The target is lactate dehydrogenase from Hymenobacteraceae.

Target sequence: MKVIAYGIRPSEKGLLAQANHKKHEITLISNPLSAETAFYAQGKEAVIVFAPSGVSGHALKVLAALGIRFIATRFDGPGPGSPGKGTAARLGILWANVTVPSTPGQAPSLEDLQRAAAQTIRQLDDWQLLA

Starting nanobody, numbered sequentially along the chain: QVQLVETGGGLVQPGGSLRLSCTASGFTISTHAMTWYRQAPGKQRELVAVIGKTGKTSNYTDSVRGRFTISRDNTKNMVYLQMNSLKPEDTAVYYCNVWGGTSWGQGTQVTVSS

Predicted starting complex, target first:
Amino acid sequence: MKVIAYGIRPSEKGLLAQANHKKHEITLISNPLSAETAFYAQGKEAVIVFAPSGVSGHALKVLAALGIRFIATRFDGPGPGSPGKGTAARLGILWANVTVPSTPGQAPSLEDLQRAAAQTIRQLDDWQLLA
Amino acid sequence: QVQLVETGGGLVQPGGSLRLSCTASGFTISTHAMTWYRQAPGKQRELVAVIGKTGKTSNYTDSVRGRFTISRDNTKNMVYLQMNSLKPEDTAVYYCNVWGGTSWGQGTQVTVSS
């Protein structure tokens, strides 16, 4: 599946690549998702969002217009004013949250991040079977 | 011409069940992921469920997960939605379509009311 990952930090690039095993064609960009950067998803089928900000309605509309049908988010905690899964559903987009389990007050462990990467790829695998 | 005909809607009490059917004509559904959408009064149409080409994989929005089951019969060119544990908020006109399709049928009205 052709995928673009927004806002990925250097520390997670290797984890995602390891979990993927060259299975999906994942384009990585450091820019966060926004209405302006959503155009980079042209020709892609799925989007992964790593930054802790919520997915805006304007960005979702651009993604839907480009034919994106899948979005996975890799952040935990409250995001700013995201319109949420209801807006995605109105645009025909499936939305999955792949949250990192963590101990309150602590950064996620390497093992937790590895599991989240694996779960992200498993979500892409399941979505590929829908296409 | 491409045509989608939804049937099986009706009036049902909360906690009840309905089974919707979708008959497609003018194309074969076997090469497409198929969807159900719904449009509640005063709201925009929204995705409810999707099923892959072979019927082995399906997905749902959170509001219906565990209550609704999408299925298909490619030999009959039909898609189904089994709706269980119905709630008043499920009241809507229900539509089937190809995923990403822009051509809509008349839909079938589902009303959940005591």

All structures and outcomes here are computed, and none has been measured in an experiment.

The starting nanobody is our first template, the design on which mutations are made. The first variant changes W to F at position 99, in CDR3. W99 rests against target R69, F70, L94 and L130 and hydrogen bonds to the backbone of target G92. Predicted affinity falls sharply, and no reliable bound arrangement emerges. Phenylalanine is smaller and lacks the indole NH, so it probably gives up both packing and the hydrogen bond.

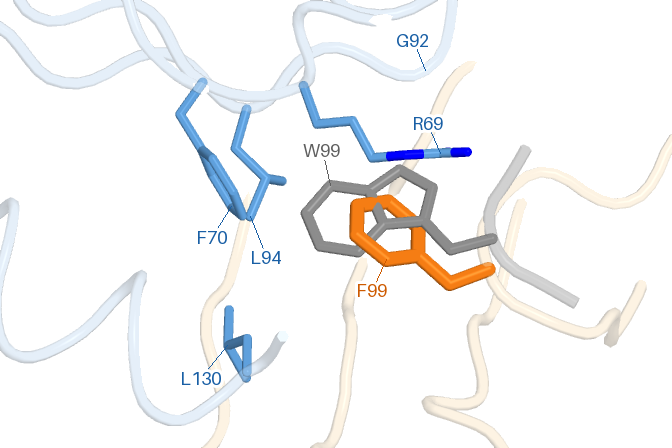
W to F at position 99 near target R69, F70, G92 and L94, with the old side chain gray, the new one orange and target residues blue. The close-ups each come from a single predicted structure, whose polar contacts are dashed; the discussion ignores those that don't recur across predictions.

Next comes W to T at position 99, putting a small polar residue where the indole meets target R69, F70 and L94. The calculation strongly disfavors it and cannot place the binder with confidence. Threonine can hydrogen bond, but is likely too short to span this patch.

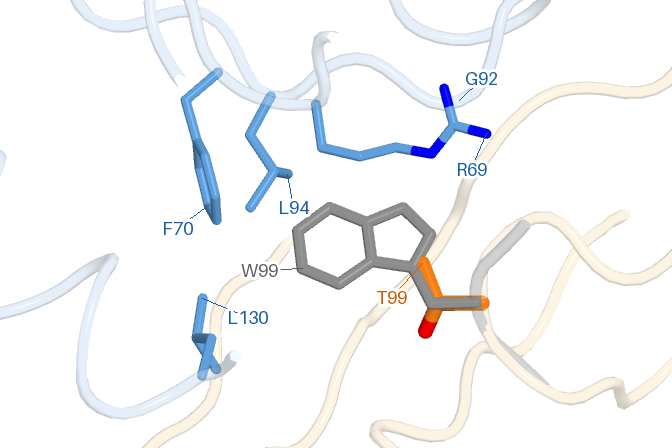
W to T at position 99, laid onto the template's pose beside target R69, F70 and L94.

A CDR2 variant combines G to E at position 52, T to V at position 57 and S to W at position 58. T57 lies against target L129 and L130, G52 grazes both, and S58 grazes L130. The result is a large predicted loss, with no dependable pose. Added charge or bulk may fit poorly beside these helical leucines, but no single mutation can be blamed.

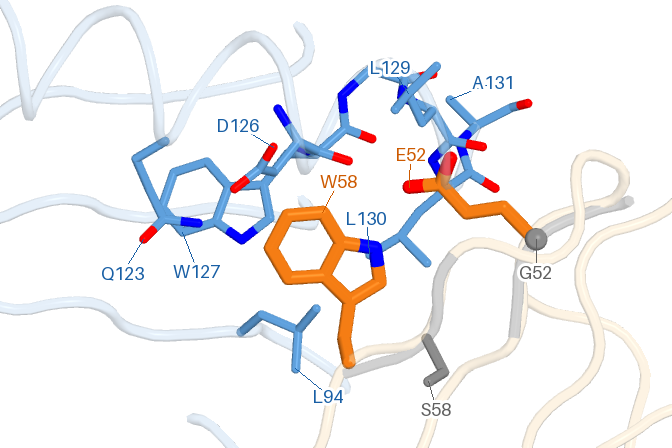
G to E at position 52 and S to W at position 58, laid onto the template's pose near target L129 and L130.

Now consider W to Y at position 99, offering another polar aromatic ring where tryptophan touches target F70 and L94 and bonds to G92. Computed binding goes down steeply, and the binder's placement becomes uncertain. The particular size and donor geometry of the indole seem to matter more than aromaticity alone.

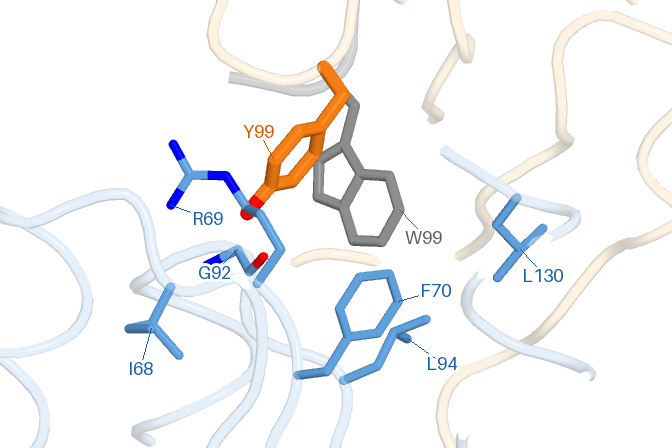
W to Y at position 99, overlaid on the template's pose with target R69, F70, G92 and L94.

One residue further along CDR3, the mutation is G to R at position 100. The glycine only brushes target R69. Predicted affinity rises. R100 hydrogen bonds to the backbone of target A64 and I68 and leans on G92, probably because its long side chain reaches carbonyls that glycine leaves unused. This variant becomes the template.

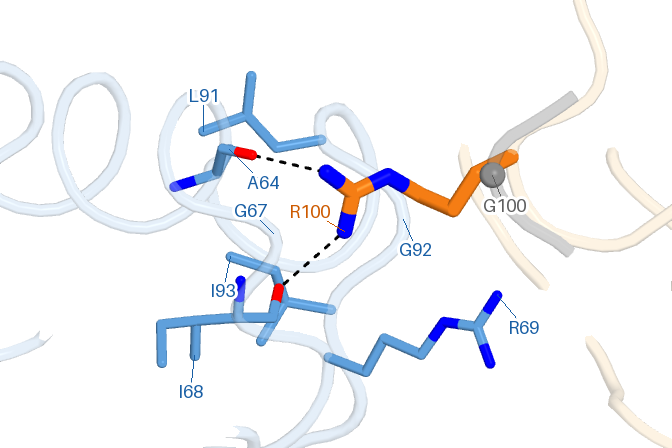
G to R at position 100, with target A64, I68, R69 and G92.

In CDR2, we turn to N to M at position 59, where asparagine contacts L94 on a target strand. The mutation is predicted to destabilize the complex. Methionine keeps that contact and also reaches target D126, W127 and L130, so the contacts do not explain the loss. Touching more of the target is no guarantee of a better design.

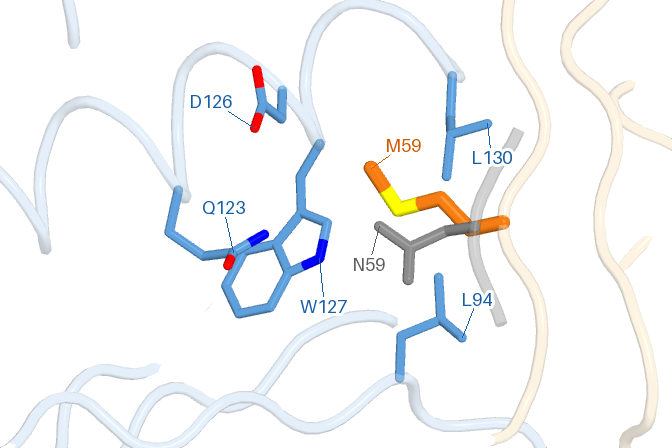
N to M at position 59, with target L94, D126, W127 and L130.

Another variant carries G to L at position 52, S to A at position 58 and R to S at position 100. G52 and S58 skim target L130, while R100 bonds to the backbone of target A64 and I68. It is heavily disfavored by the calculation and yields no trustworthy pose. Serine probably lacks arginine's reach, and leucine may crowd CDR2, though these effects are not separated.

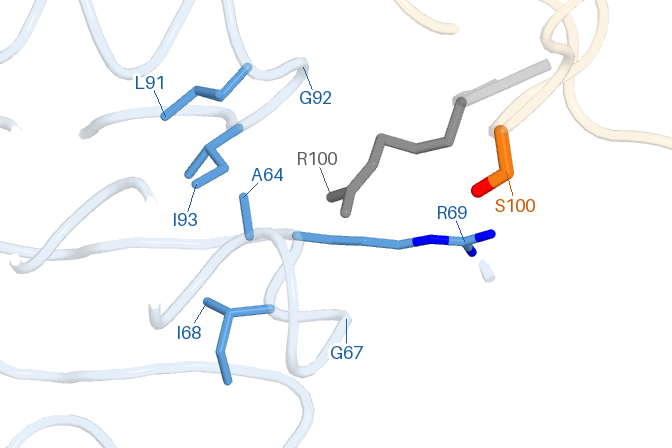
R to S at position 100, laid onto the template's pose near target A64, I68 and G92.

T to A at position 57 trims the side chain lying against target L129 and L130. Predicted affinity falls a long way, and the binding mode is left unresolved. In this template, threonine may help seat CDR2 on the target helix.

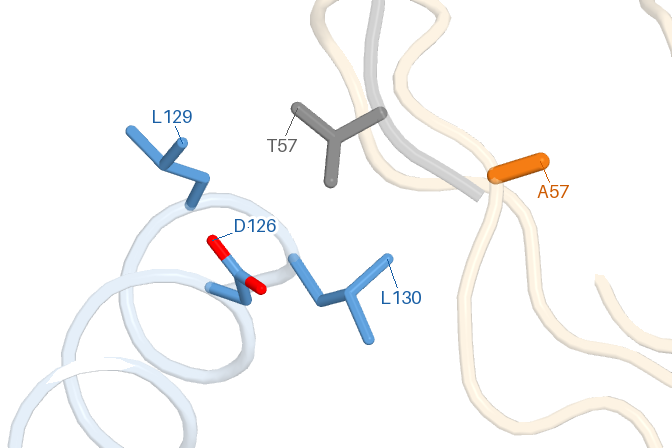
T to A at position 57, overlaid on the template's pose with target D126, L129 and L130.

Now take T to D at position 31, T to V at position 57 and R to G at position 100. T31, in CDR1, has no lasting target contact, T57 touches target L129 and L130, and R100 bonds to target A64 and I68. Computed binding goes down. D31 stays unengaged and V57 keeps both leucine contacts, but G100 merely grazes target R69. Losing the arginine's hydrogen bonds is the likeliest cause, in line with the earlier single mutation there.

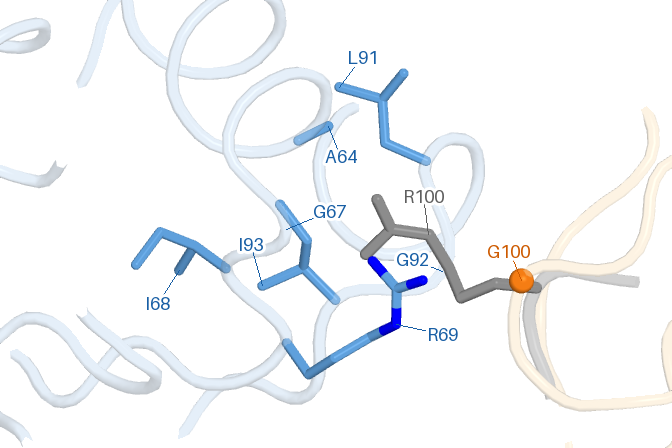
R to G at position 100, with target A64, I68 and R69.

Also in CDR1 is A to T at position 33, where alanine makes only glancing contact with target L130. This is favored by the calculation. T33 hydrogen bonds to that leucine's backbone, and binder V50 gains packing against the same residue. The added hydroxyl plausibly steadies the end of the target helix. T33 joins R100 in the template.

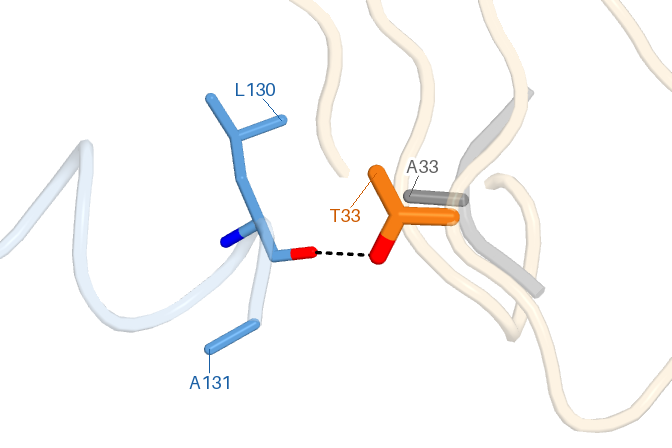
A to T at position 33, with target L130 and A131.

The next variant has T to N at position 57, S to A at position 58 and W to Q at position 99. T57 meets target L129 and L130, S58 brushes L130, and W99 covers target R69, F70 and L94. A large predicted loss follows, without a credible pose. Glutamine offers an NH donor but no ring, and the removal of W99 could alone account for the result.

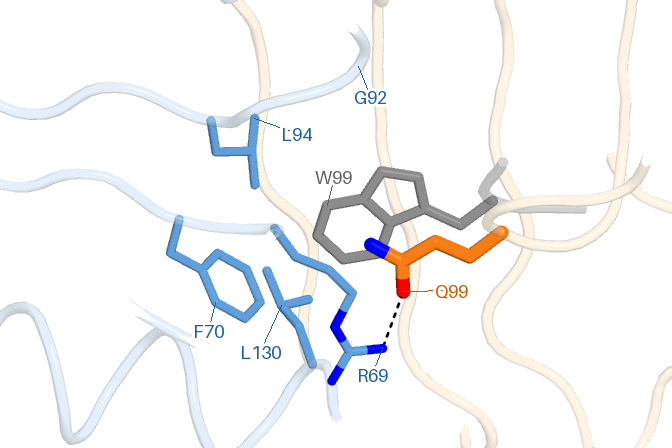
W to Q at position 99, with target R69, F70, G92 and L94.

Consider T to W at position 33, V to L at position 50 and W to Y at position 99. T33 bonds to target L130, V50 in CDR2 touches target L94 and L130, and W99 bonds to target G92. The set is predicted to destabilize the complex severely, and no clear docking remains. Y99 is already costly alone, so we learn little about the other two mutations.

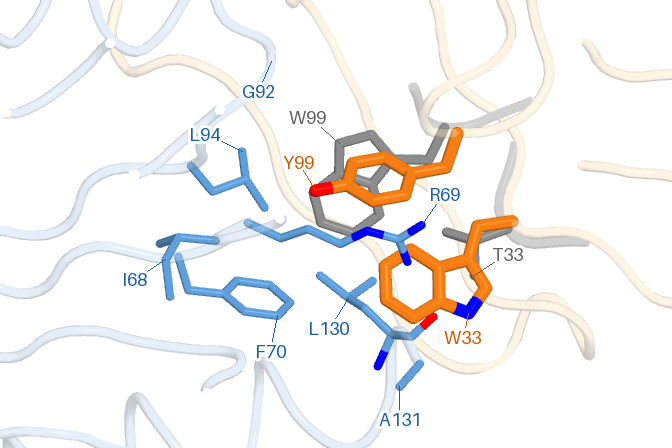
W to Y at position 99 and T to W at position 33, laid onto the template's pose near target F70, G92 and L130.

A different combination is T to F at position 57, W to F at position 99 and R to G at position 100. The old residues contact target L129 and L130, the target patch around F70, and target A64 and I68, respectively. Computed binding drops greatly, leaving the pose undetermined. Each CDR3 change is unfavorable alone, so together they probably mask whatever F57 does.

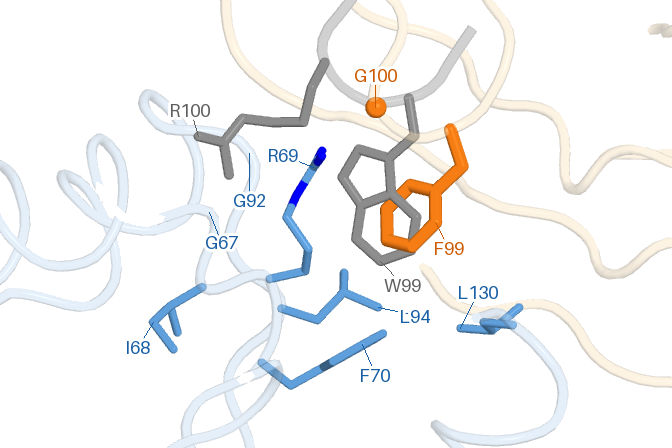
W to F at position 99 and R to G at position 100, with target I68, R69, F70 and G92.

Next we combine K to S at position 56, T to A at position 57 and R to W at position 100. K56, in CDR2, makes no persistent contact, T57 rests on target L129 and L130, and R100 bonds to target A64 and I68. The outcome is a predicted gain, and all three mutations enter the template.

W100 spreads across target A64, G67, I68, R69 and G92 and hydrogen bonds to the G92 backbone. S56 remains unengaged, and A57 keeps only target L129. The flat indole probably suits these loops, where glycines leave backbone exposed, although no variant isolates it. Notice that A57, very costly alone in an earlier template, is tolerated here. Its effect appears to depend on the rest of the interface.

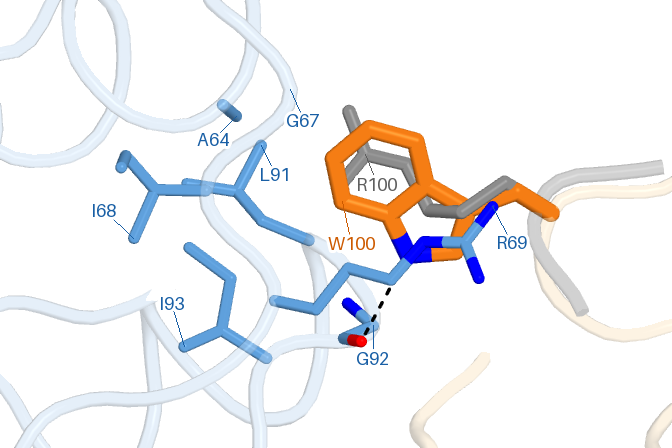
R to W at position 100, with target A64, G67, I68, R69 and G92.

T to G at position 102 alters a CDR3 residue with no regular partner on the target. Predicted affinity is essentially unchanged. Glycine makes no steady contact either, which likely explains the indifference, and the template keeps T102.

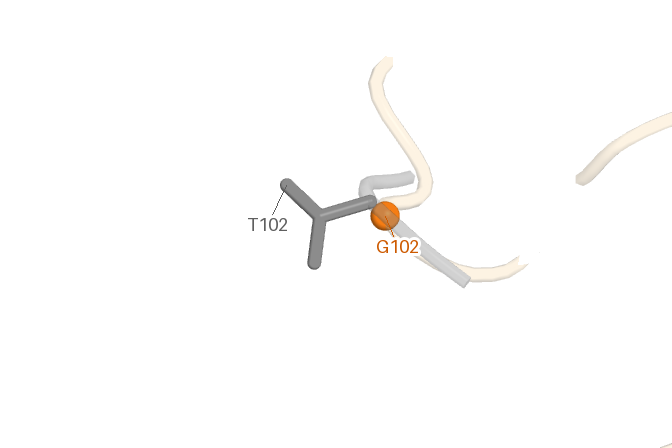
T to G at position 102, with no target residue near enough to draw.

N to F at position 59 replaces the amide touching target L94 with an aromatic ring. The calculation disfavors it. F59 still meets L94, while target L130 gains contact with binder A57 and loses it with binder V50. Together with the methionine result, this suggests that larger hydrophobic side chains suit this position less well than asparagine.

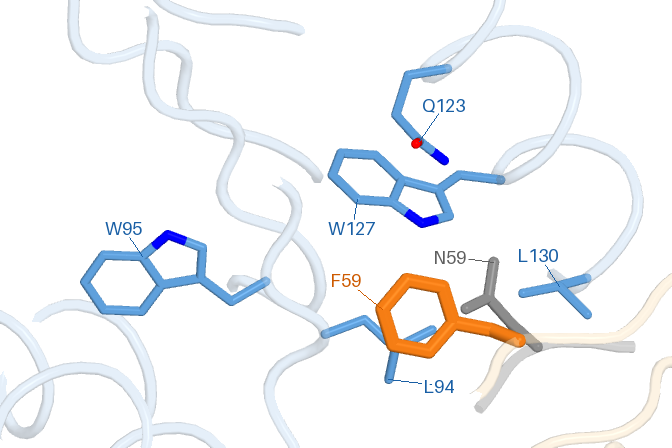
N to F at position 59, with target L94, W127 and L130.

Now combine A to W at position 57, W to M at position 99 and W to V at position 100. A57 touches target L129, while the tryptophans cover the surface around target R69 and both bond to G92. Predicted affinity falls steeply, and no convincing pose appears. Methionine and valine are hydrophobic but lack broad rings and side-chain donors, a likely cause, though W57 may contribute.

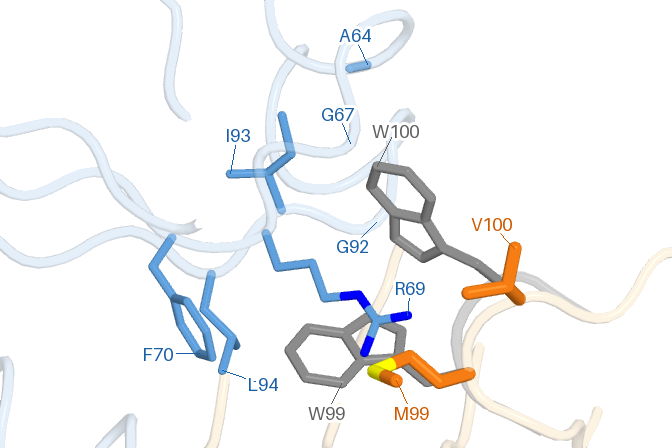
W to M at position 99 and W to V at position 100, laid onto the template's pose near target A64, R69, F70 and G92.

The best design overall carries A to T at position 33, K to S at position 56, T to A at position 57 and G to W at position 100. The calculation strongly favors it over the starting nanobody, with moderate confidence in the modelled interface.

Final sequence: QVQLVETGGGLVQPGGSLRLSCTASGFTISTHTMTWYRQAPGKQRELVAVIGKTGSASNYTDSVRGRFTISRDNTKNMVYLQMNSLKPEDTAVYYCNVWWGTSWGQGTQVTVSS

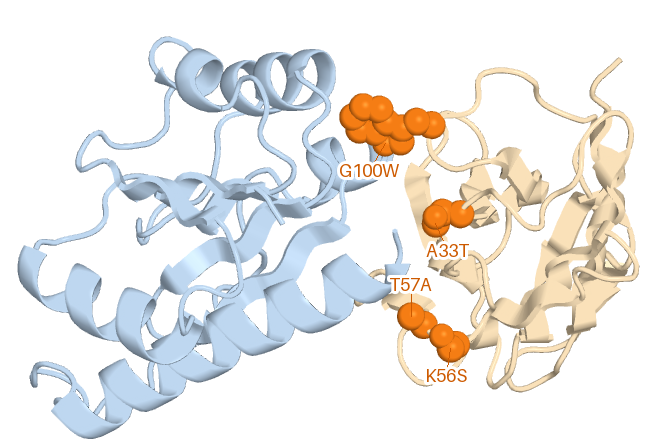
The final complex, with the target pale blue, the binder pale orange and side chains that differ from the start as orange spheres.

Against this target, the predictions favor a pair of tryptophans in CDR3. W99 covers target R69, F70 and L94, and every variant replacing it is strongly disfavored. Position 100 benefits from a long side chain with a hydrogen bond donor that reaches the target around A64 and I68: arginine helps alone, and tryptophan appears in the best combination. At position 33, the predictions favor threonine, which bonds to the backbone of target L130.

Around these, binder V50 supplies hydrophobic packing against target L94 and L130. The framework also takes part, though it is untested by mutation: binder L47 pairs backbones with target A89, Y37 meets target G92, Q44 and E46 engage target R90, and D62 forms a salt bridge with target K85.

The predictions argue against replacing W99, even with another aromatic, and against large hydrophobic residues at position 59 or small ones at position 100. Enlarging G52 is suspect, though only tried in combinations, and any mutation at position 57 is best judged together with the rest of the design.